User: The target is a transposase from Spongiactinospora, possibly just one domain.

Target sequence: MNSPFAREHYGKGREEGRLEGKASVLLSILTERGIPLSNADRERITTCTDPTLMDIWARRCLTISSTEELFAERPGA

Starting binder: ERERERKREMKEILEEAVKLFLKLYKKFMREYKNPSGKELRIFRNAIKELRKAFEDFEKNDIDEDEFVKIVAGILFEALLEIKEDLKRRKKR

Here is the predicted structure of the unmutated complex.
Amino acid sequence: MNSPFAREHYGKGREEGRLEGKASVLLSILTERGIPLSNADRERITTCTDPTLMDIWARRCLTISSTEELFAERPGA
Amino acid sequence: ERERERKREMKEILEEAVKLFLKLYKKFMREYKNPSGKELRIFRNAIKELRKAFEDFEKNDIDEDEFVKIVAGILFEALLEIKEDLKRRKKR
Repeated sequence: MNSPFAREHYGKGREEGRLEGKASVLLSILTERGIPLSNADRERITTCTDPTLMDIWARRCLTISSTEELFAERPGA
Repeated sequence: ERERERKREMKEILEEAVKLFLKLYKKFMREYKNPSGKELRIFRNAIKELRKAFEDFEKNDIDEDEFVKIVAGILFEALLEIKEDLKRRKKR
């Protein structure tokens, strides 16, 4: 199932692997910044399957002060 | 005055991002105890890209919002690439 390419949107397996890596990096960044993370917050990040949403969180992670701000539905981003 | 404050804020964001990047880079390198030149090259290239993004911001080629997004993207991609490289070489 990990075909490197056959269609424009790459194989699902490869994208899921990158999502797991991104989630891990995001958690590392938030932890190092000292942002409080509940078990629910960690689960929401680690189980996310939406790469667009993960990228939104990644772009926010340097400036937010809480996971509430991280997860906010703010269109101005 | 406002523009000076904007540039100061973005420079502070960059400086904090670089400190964070260095901390996590060091953590990853300690965890895997198997140094190679590739991780350092990824780190150095990311620093170069961050400097370029700040130059583009200073020239008003990109705005604050885009600058922050670019910095976060460079940081994430570099850390992801380093972590994946170290995982491939962990064979114990």

Reply: All structures and binding outcomes here are predicted, and none is measured.

User: The first trial makes binder mutations K23T and L75K. K23 rests against target E32, and L75 grazes target L62. Is the prediction a gain, a loss or neutral?

Reply: A large predicted loss, with no reliable pose. A charge beside nonpolar L62 may be costly, as may shortening K23, but their effects cannot be separated.

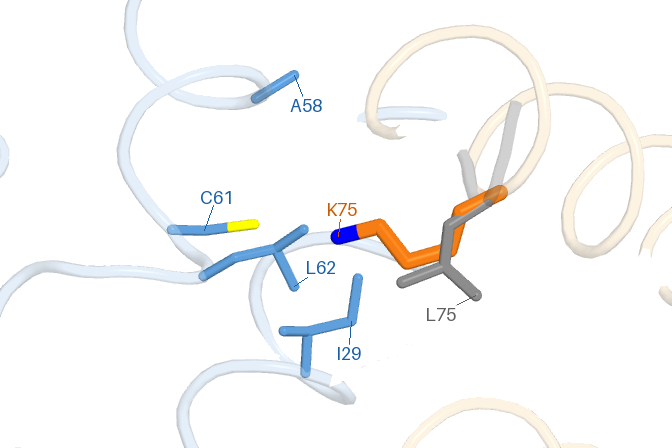
Binder L75K near target I29, A58, C61 and L62, with the old side chain gray, the new orange and target residues blue. Here and below, any dashes link polar atoms that lie close in one sampled model; the discussion ignores those that don't recur across predictions.

User: Binder L20 lies against target I29 and E32, and K83 hydrogen-bonds to target S24. Are L20F and K83A predicted to favour binding?

Reply: No, strongly unfavourable, and the binder finds no convincing placement. Alanine cannot make that hydrogen bond, and phenylalanine may crowd I29.

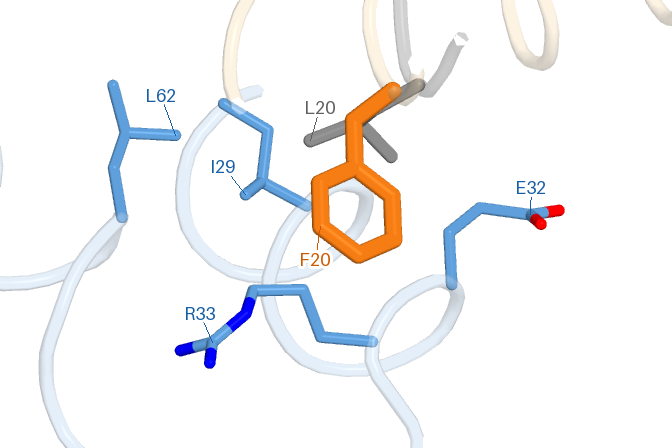
L20F near target I29, E32, R33 and L62.

User: Next come L24T and L79W. Binder L24 touches target S28, I29 and E32, while L79 touches V25 and I29. Is modelled binding tighter, looser or the same?

Reply: Much looser, with no dependable modelled pose. Both leucines cover target I29, where threonine may be too small and polar, and tryptophan too bulky.

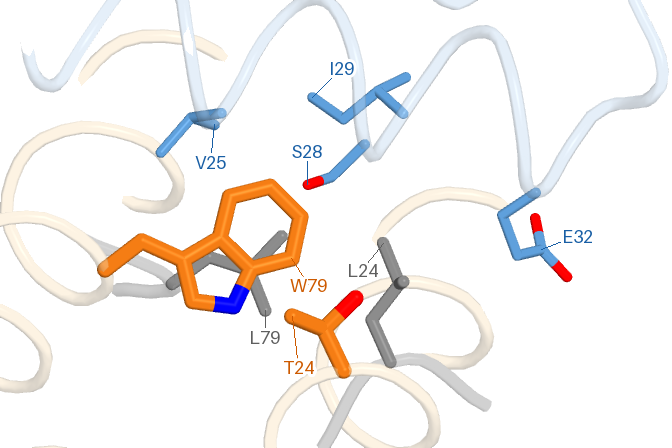
L79W and L24T near target V25, S28, I29 and E32.

User: Binder K69 meets target R59, and L80 meets R18 and G21. Do K69E and L80Y enhance, reduce or preserve predicted affinity?

Reply: They enhance predicted affinity, and this becomes the running best. Y80 keeps the leucine's contacts and adds target K22 and V25, while E69 still touches R59. The ring plausibly covers more of the helix around tiny G21, and glutamate removes a like charge beside arginine, so either could help. Binder L20 gains target R33, though E77 loses its salt bridge to R18, and L79 leaves V25.

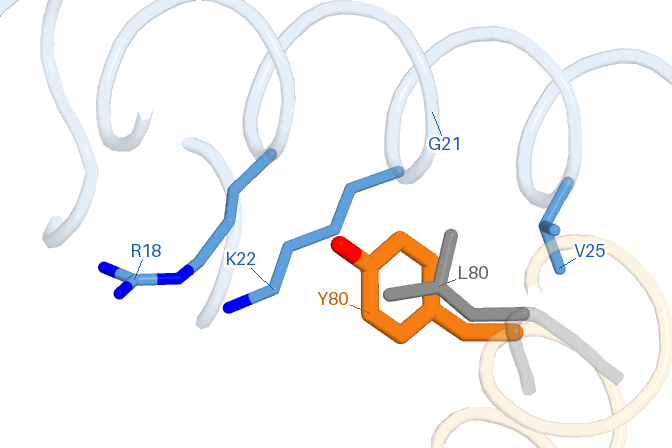
L80Y near target R18, G21, K22 and V25.

User: What about L24A and F76E? Binder L24 covers target S28, I29 and E32, and F76 covers K22, V25, L26, I29 and A58. Predicted gain, loss or neutral?

Reply: A large predicted loss, leaving the pose uncertain. Alanine gives up most of the leucine's reach, and glutamate probably buries a charge in a largely hydrophobic patch.

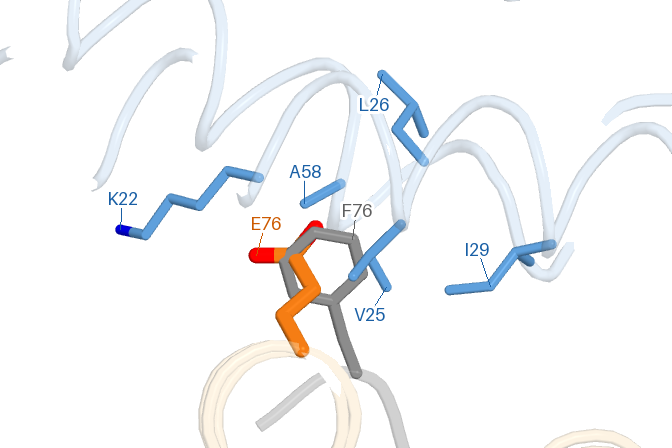
F76E near target K22, V25, L26, I29 and A58.

User: Binder A72 sits against target R59 and L62, and F76 fills that hydrophobic patch. Are A72W and F76M expected to be favourable?

Reply: No, they are predicted to be highly unfavourable. The pose shifts, W72 keeps only L62, and M76 only K22 and V25. Binder L79 trades target I29 for V25, and Y80 loses K22. Tryptophan may wedge the helices apart where alanine fits closely.

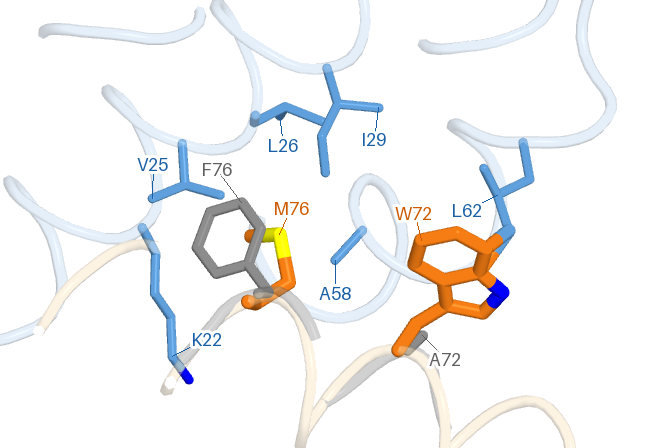
F76M and A72W near target V25, I29, A58 and L62, with the old binder overlaid on the new pose.

User: Now L79F and E84D. Binder L79 touches target I29, and E84 brushes G21. Tighter, looser or the same in the prediction?

Reply: Looser in the prediction. The binder shifts, F79 meets V25 instead of I29, and D84 has no stable contact. Binder L24 loses target S28 and Y80 loses K22, although E77 regains its R18 salt bridge. As with tryptophan, a ring at 79 may fit poorly.

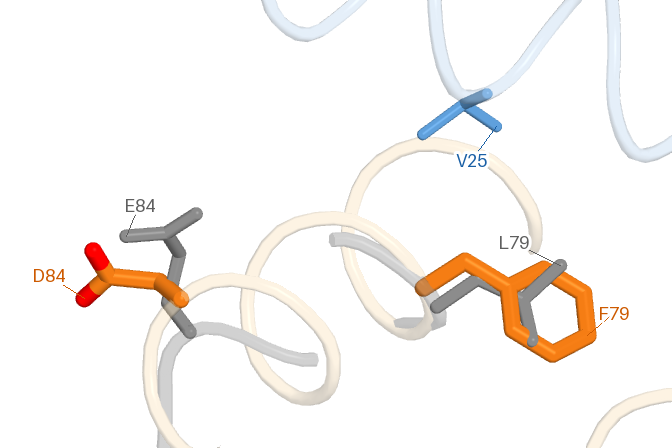
L79F and E84D near target V25, with the old binder overlaid on the new pose.

User: Neither binder E77 nor D85 has a steady target contact. Are E77N and D85E predicted to be affinity-enhancing, affinity-reducing or neutral?

Reply: Affinity-enhancing, by prediction, making a new running best. Neither new residue holds a lasting contact, and binder F28 now touches target S28. The contacts do not clearly explain the gain.

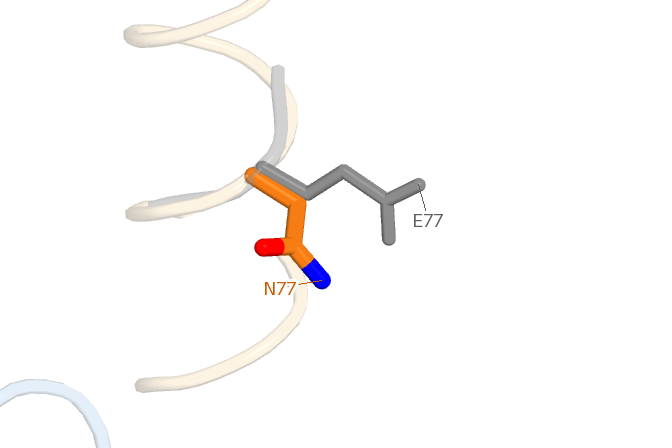
E77N, with no target residue close enough to draw.

User: Take E5R, G73L and F76V. Binder E5 and G73 lack steady contacts, while F76 lies in the hydrophobic patch around target V25, I29 and A58. Predicted gain, loss or neutral?

Reply: A predicted gain, and all three join the running best. L73 reaches target R59, V76 touches V25 and A58, and R5 stays out of contact. Binder I70 gains target M1, V71 gains L62 and L79 regains V25, while L20 loses R33 and F28 loses S28. A smaller nonpolar residue at 76 may let the helix settle as leucine adds surface, but no mutation is isolated.

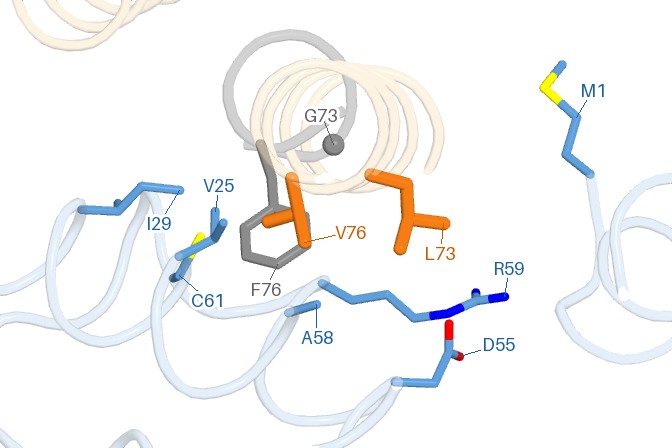
F76V and G73L near target V25, I29, D55, A58 and R59.

User: Binder E39 has no regular target partner, and A72 touches target R59 and L62. Are E39V and A72G predicted to be favourable?

Reply: Neither favourable nor harmful in the prediction, so neither is kept. V39 remains unengaged, and G72 only skims target A58, C61 and L62. Binder L73 picks up D55, perhaps offsetting the missing methyl group.

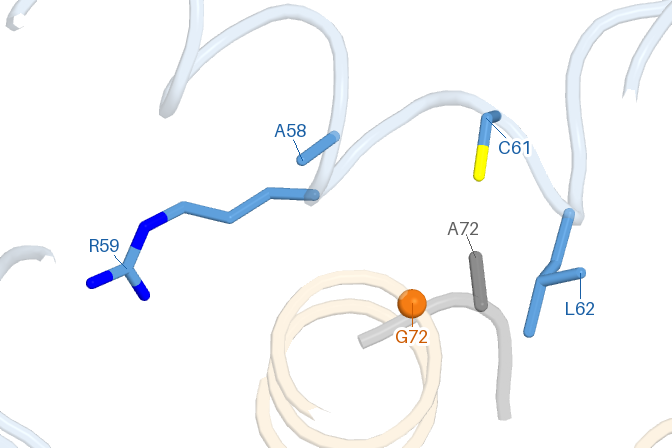
A72G near target A58, R59, C61 and L62.

User: Consider A17V and L24Y. Binder A17 grazes target L62, and L24 covers S28, I29 and E32. Is modelled binding tighter, looser or the same?

Reply: Much looser, as modelled. V17 still grazes L62. Y24 touches S28 and hydrogen-bonds to its backbone, but loses I29 and E32. Binder K27 loses its salt bridge to E32, and V71 and L75 leave L62, though L75 gains I29. The hydrogen bond seems a poor exchange for leucine's fit.

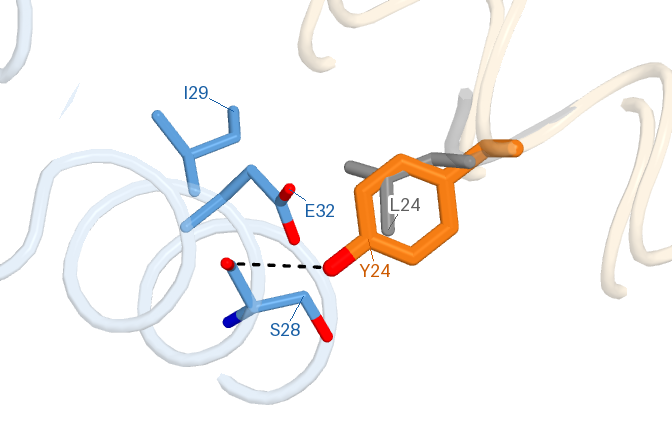
L24Y near target S28, I29 and E32, with the old binder overlaid on the new pose.

User: How are E9A and A72G categorised for predicted affinity? Binder E9 has no stable contact, and A72 meets target R59 and L62.

Reply: Affinity-neutral in the prediction, and not carried forward. A9 makes no steady contact, G72 touches only lightly, and L73 again gains target D55.

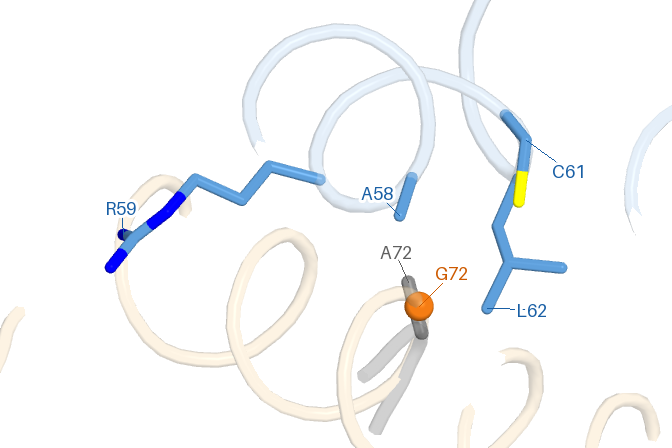
A72G beside target A58, R59, C61 and L62.

User: Next are L20I, K27Y and F28R. Binder L20 touches target E32, K27 forms a salt bridge with it, and F28 brushes S28. Predicted gain, loss or neutral?

Reply: A large predicted loss. I20 moves to target R33, and neither Y27 nor R28 holds a contact. Weaker engagement of E32 may contribute, or replacing F28 may disturb the binder's own packing.

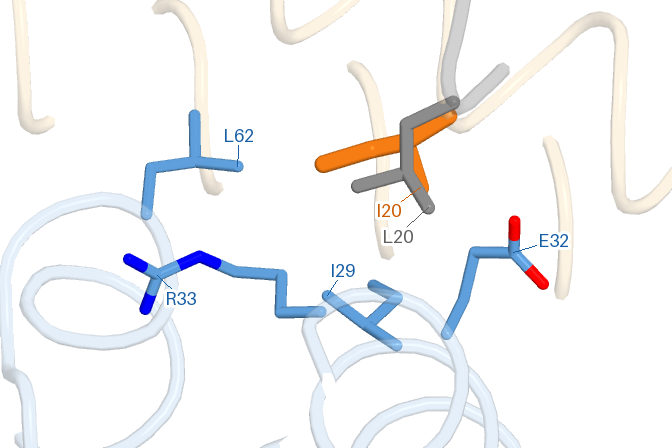
L20I near target I29, E32, R33 and L62.

User: Binder Y25 lacks a steady contact, while A72 rests on target R59 and L62. Are Y25L and A72G expected to favour binding?

Reply: They are predicted to be neutral and are dropped. L25 stays unengaged, G72 makes glancing contacts, and L73 gains target D55. Binder I70 loses M1 and K27 loses its E32 salt bridge, suggesting neither contact is essential.

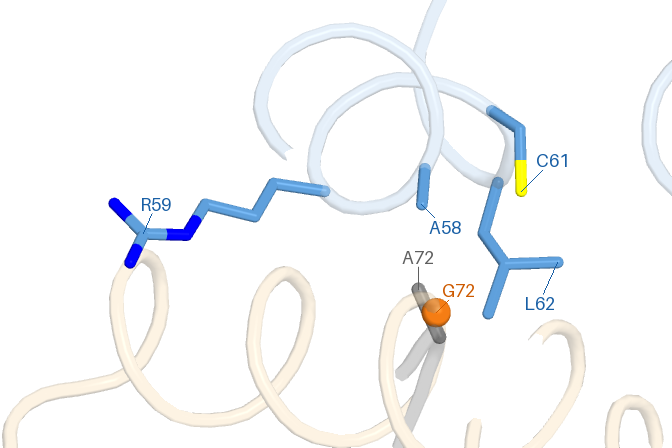
A72G with target A58, R59, C61 and L62.

User: Now L20I, K23R and V68A. Binder L20 and K23 touch target E32, K23 also by a salt bridge, and V68 touches T63. Tighter, looser or the same in the model?

Reply: About the same in the model, so the running best stands. I20 meets target I29 and R33, R23 touches E32 without the salt bridge, and A68 grazes R59 and T63. Binder L75 gains I29. Isoleucine is tolerated here, which points toward K27Y or F28R in the earlier loss.

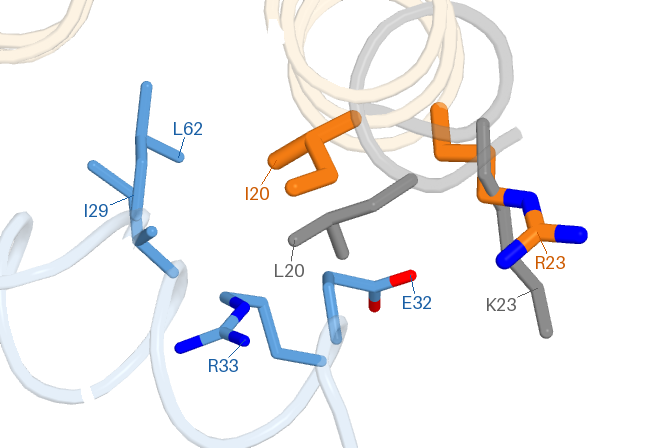
L20I and K23R near target I29, E32, R33 and L62.

User: Binder D63, in a loop, has no steady contact, and A72 meets target R59 and L62. Do D63S and A72G enhance, reduce or preserve predicted affinity?

Reply: Predicted affinity is about unchanged, and neither is kept. S63 stays unengaged, G72 touches lightly, and L73 gains target D55. Position 72 appears to tolerate shrinking.

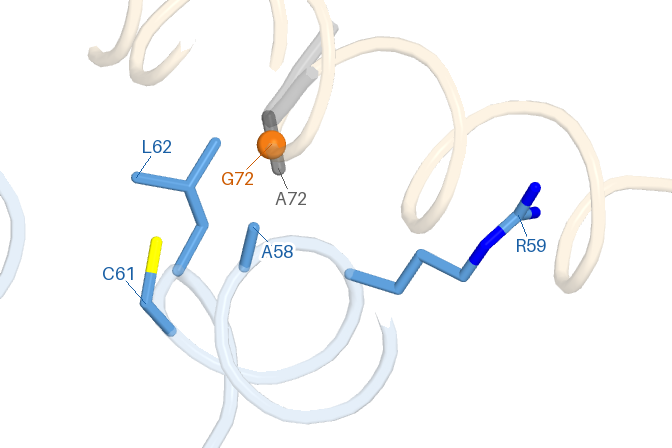
A72G near target A58, R59, C61 and L62.

User: Which design is best overall, and what does this target want?

Reply: The best carries E5R, K69E, G73L, F76V, E77N, L80Y and D85E, and is predicted to bind far better than the start, with a confidently modelled interface.

Its sequence: ERERRRKREMKEILEEAVKLFLKLYKKFMREYKNPSGKELRIFRNAIKELRKAFEDFEKNDIDEDEFVEIVALILVNALYEIKEELKRRKKR

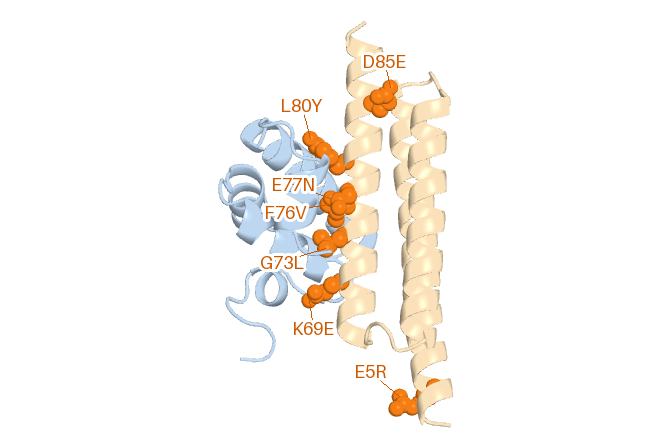
The final complex, target pale blue and binder pale orange, with side chains changed from the start as orange spheres.

The predictions favour an aliphatic centre, with binder L24, V76 and L79 covering target V25, S28, I29 and A58. Binder V71, L75 and a small residue at 72 meet target L62, while E69 and L73 meet R59. Around the edge, binder Y80 lies across target R18, G21 and K22, N77 hydrogen-bonds to K22 in this design, and K83 to S24. Leucine or isoleucine suits binder position 20, and K23 and K27 complement target E32.

The predictions argue against charges at binder 75 or 76, large rings at 20, 24, 72 or 79, and shrinking L24, though each of these was tried only alongside other mutations.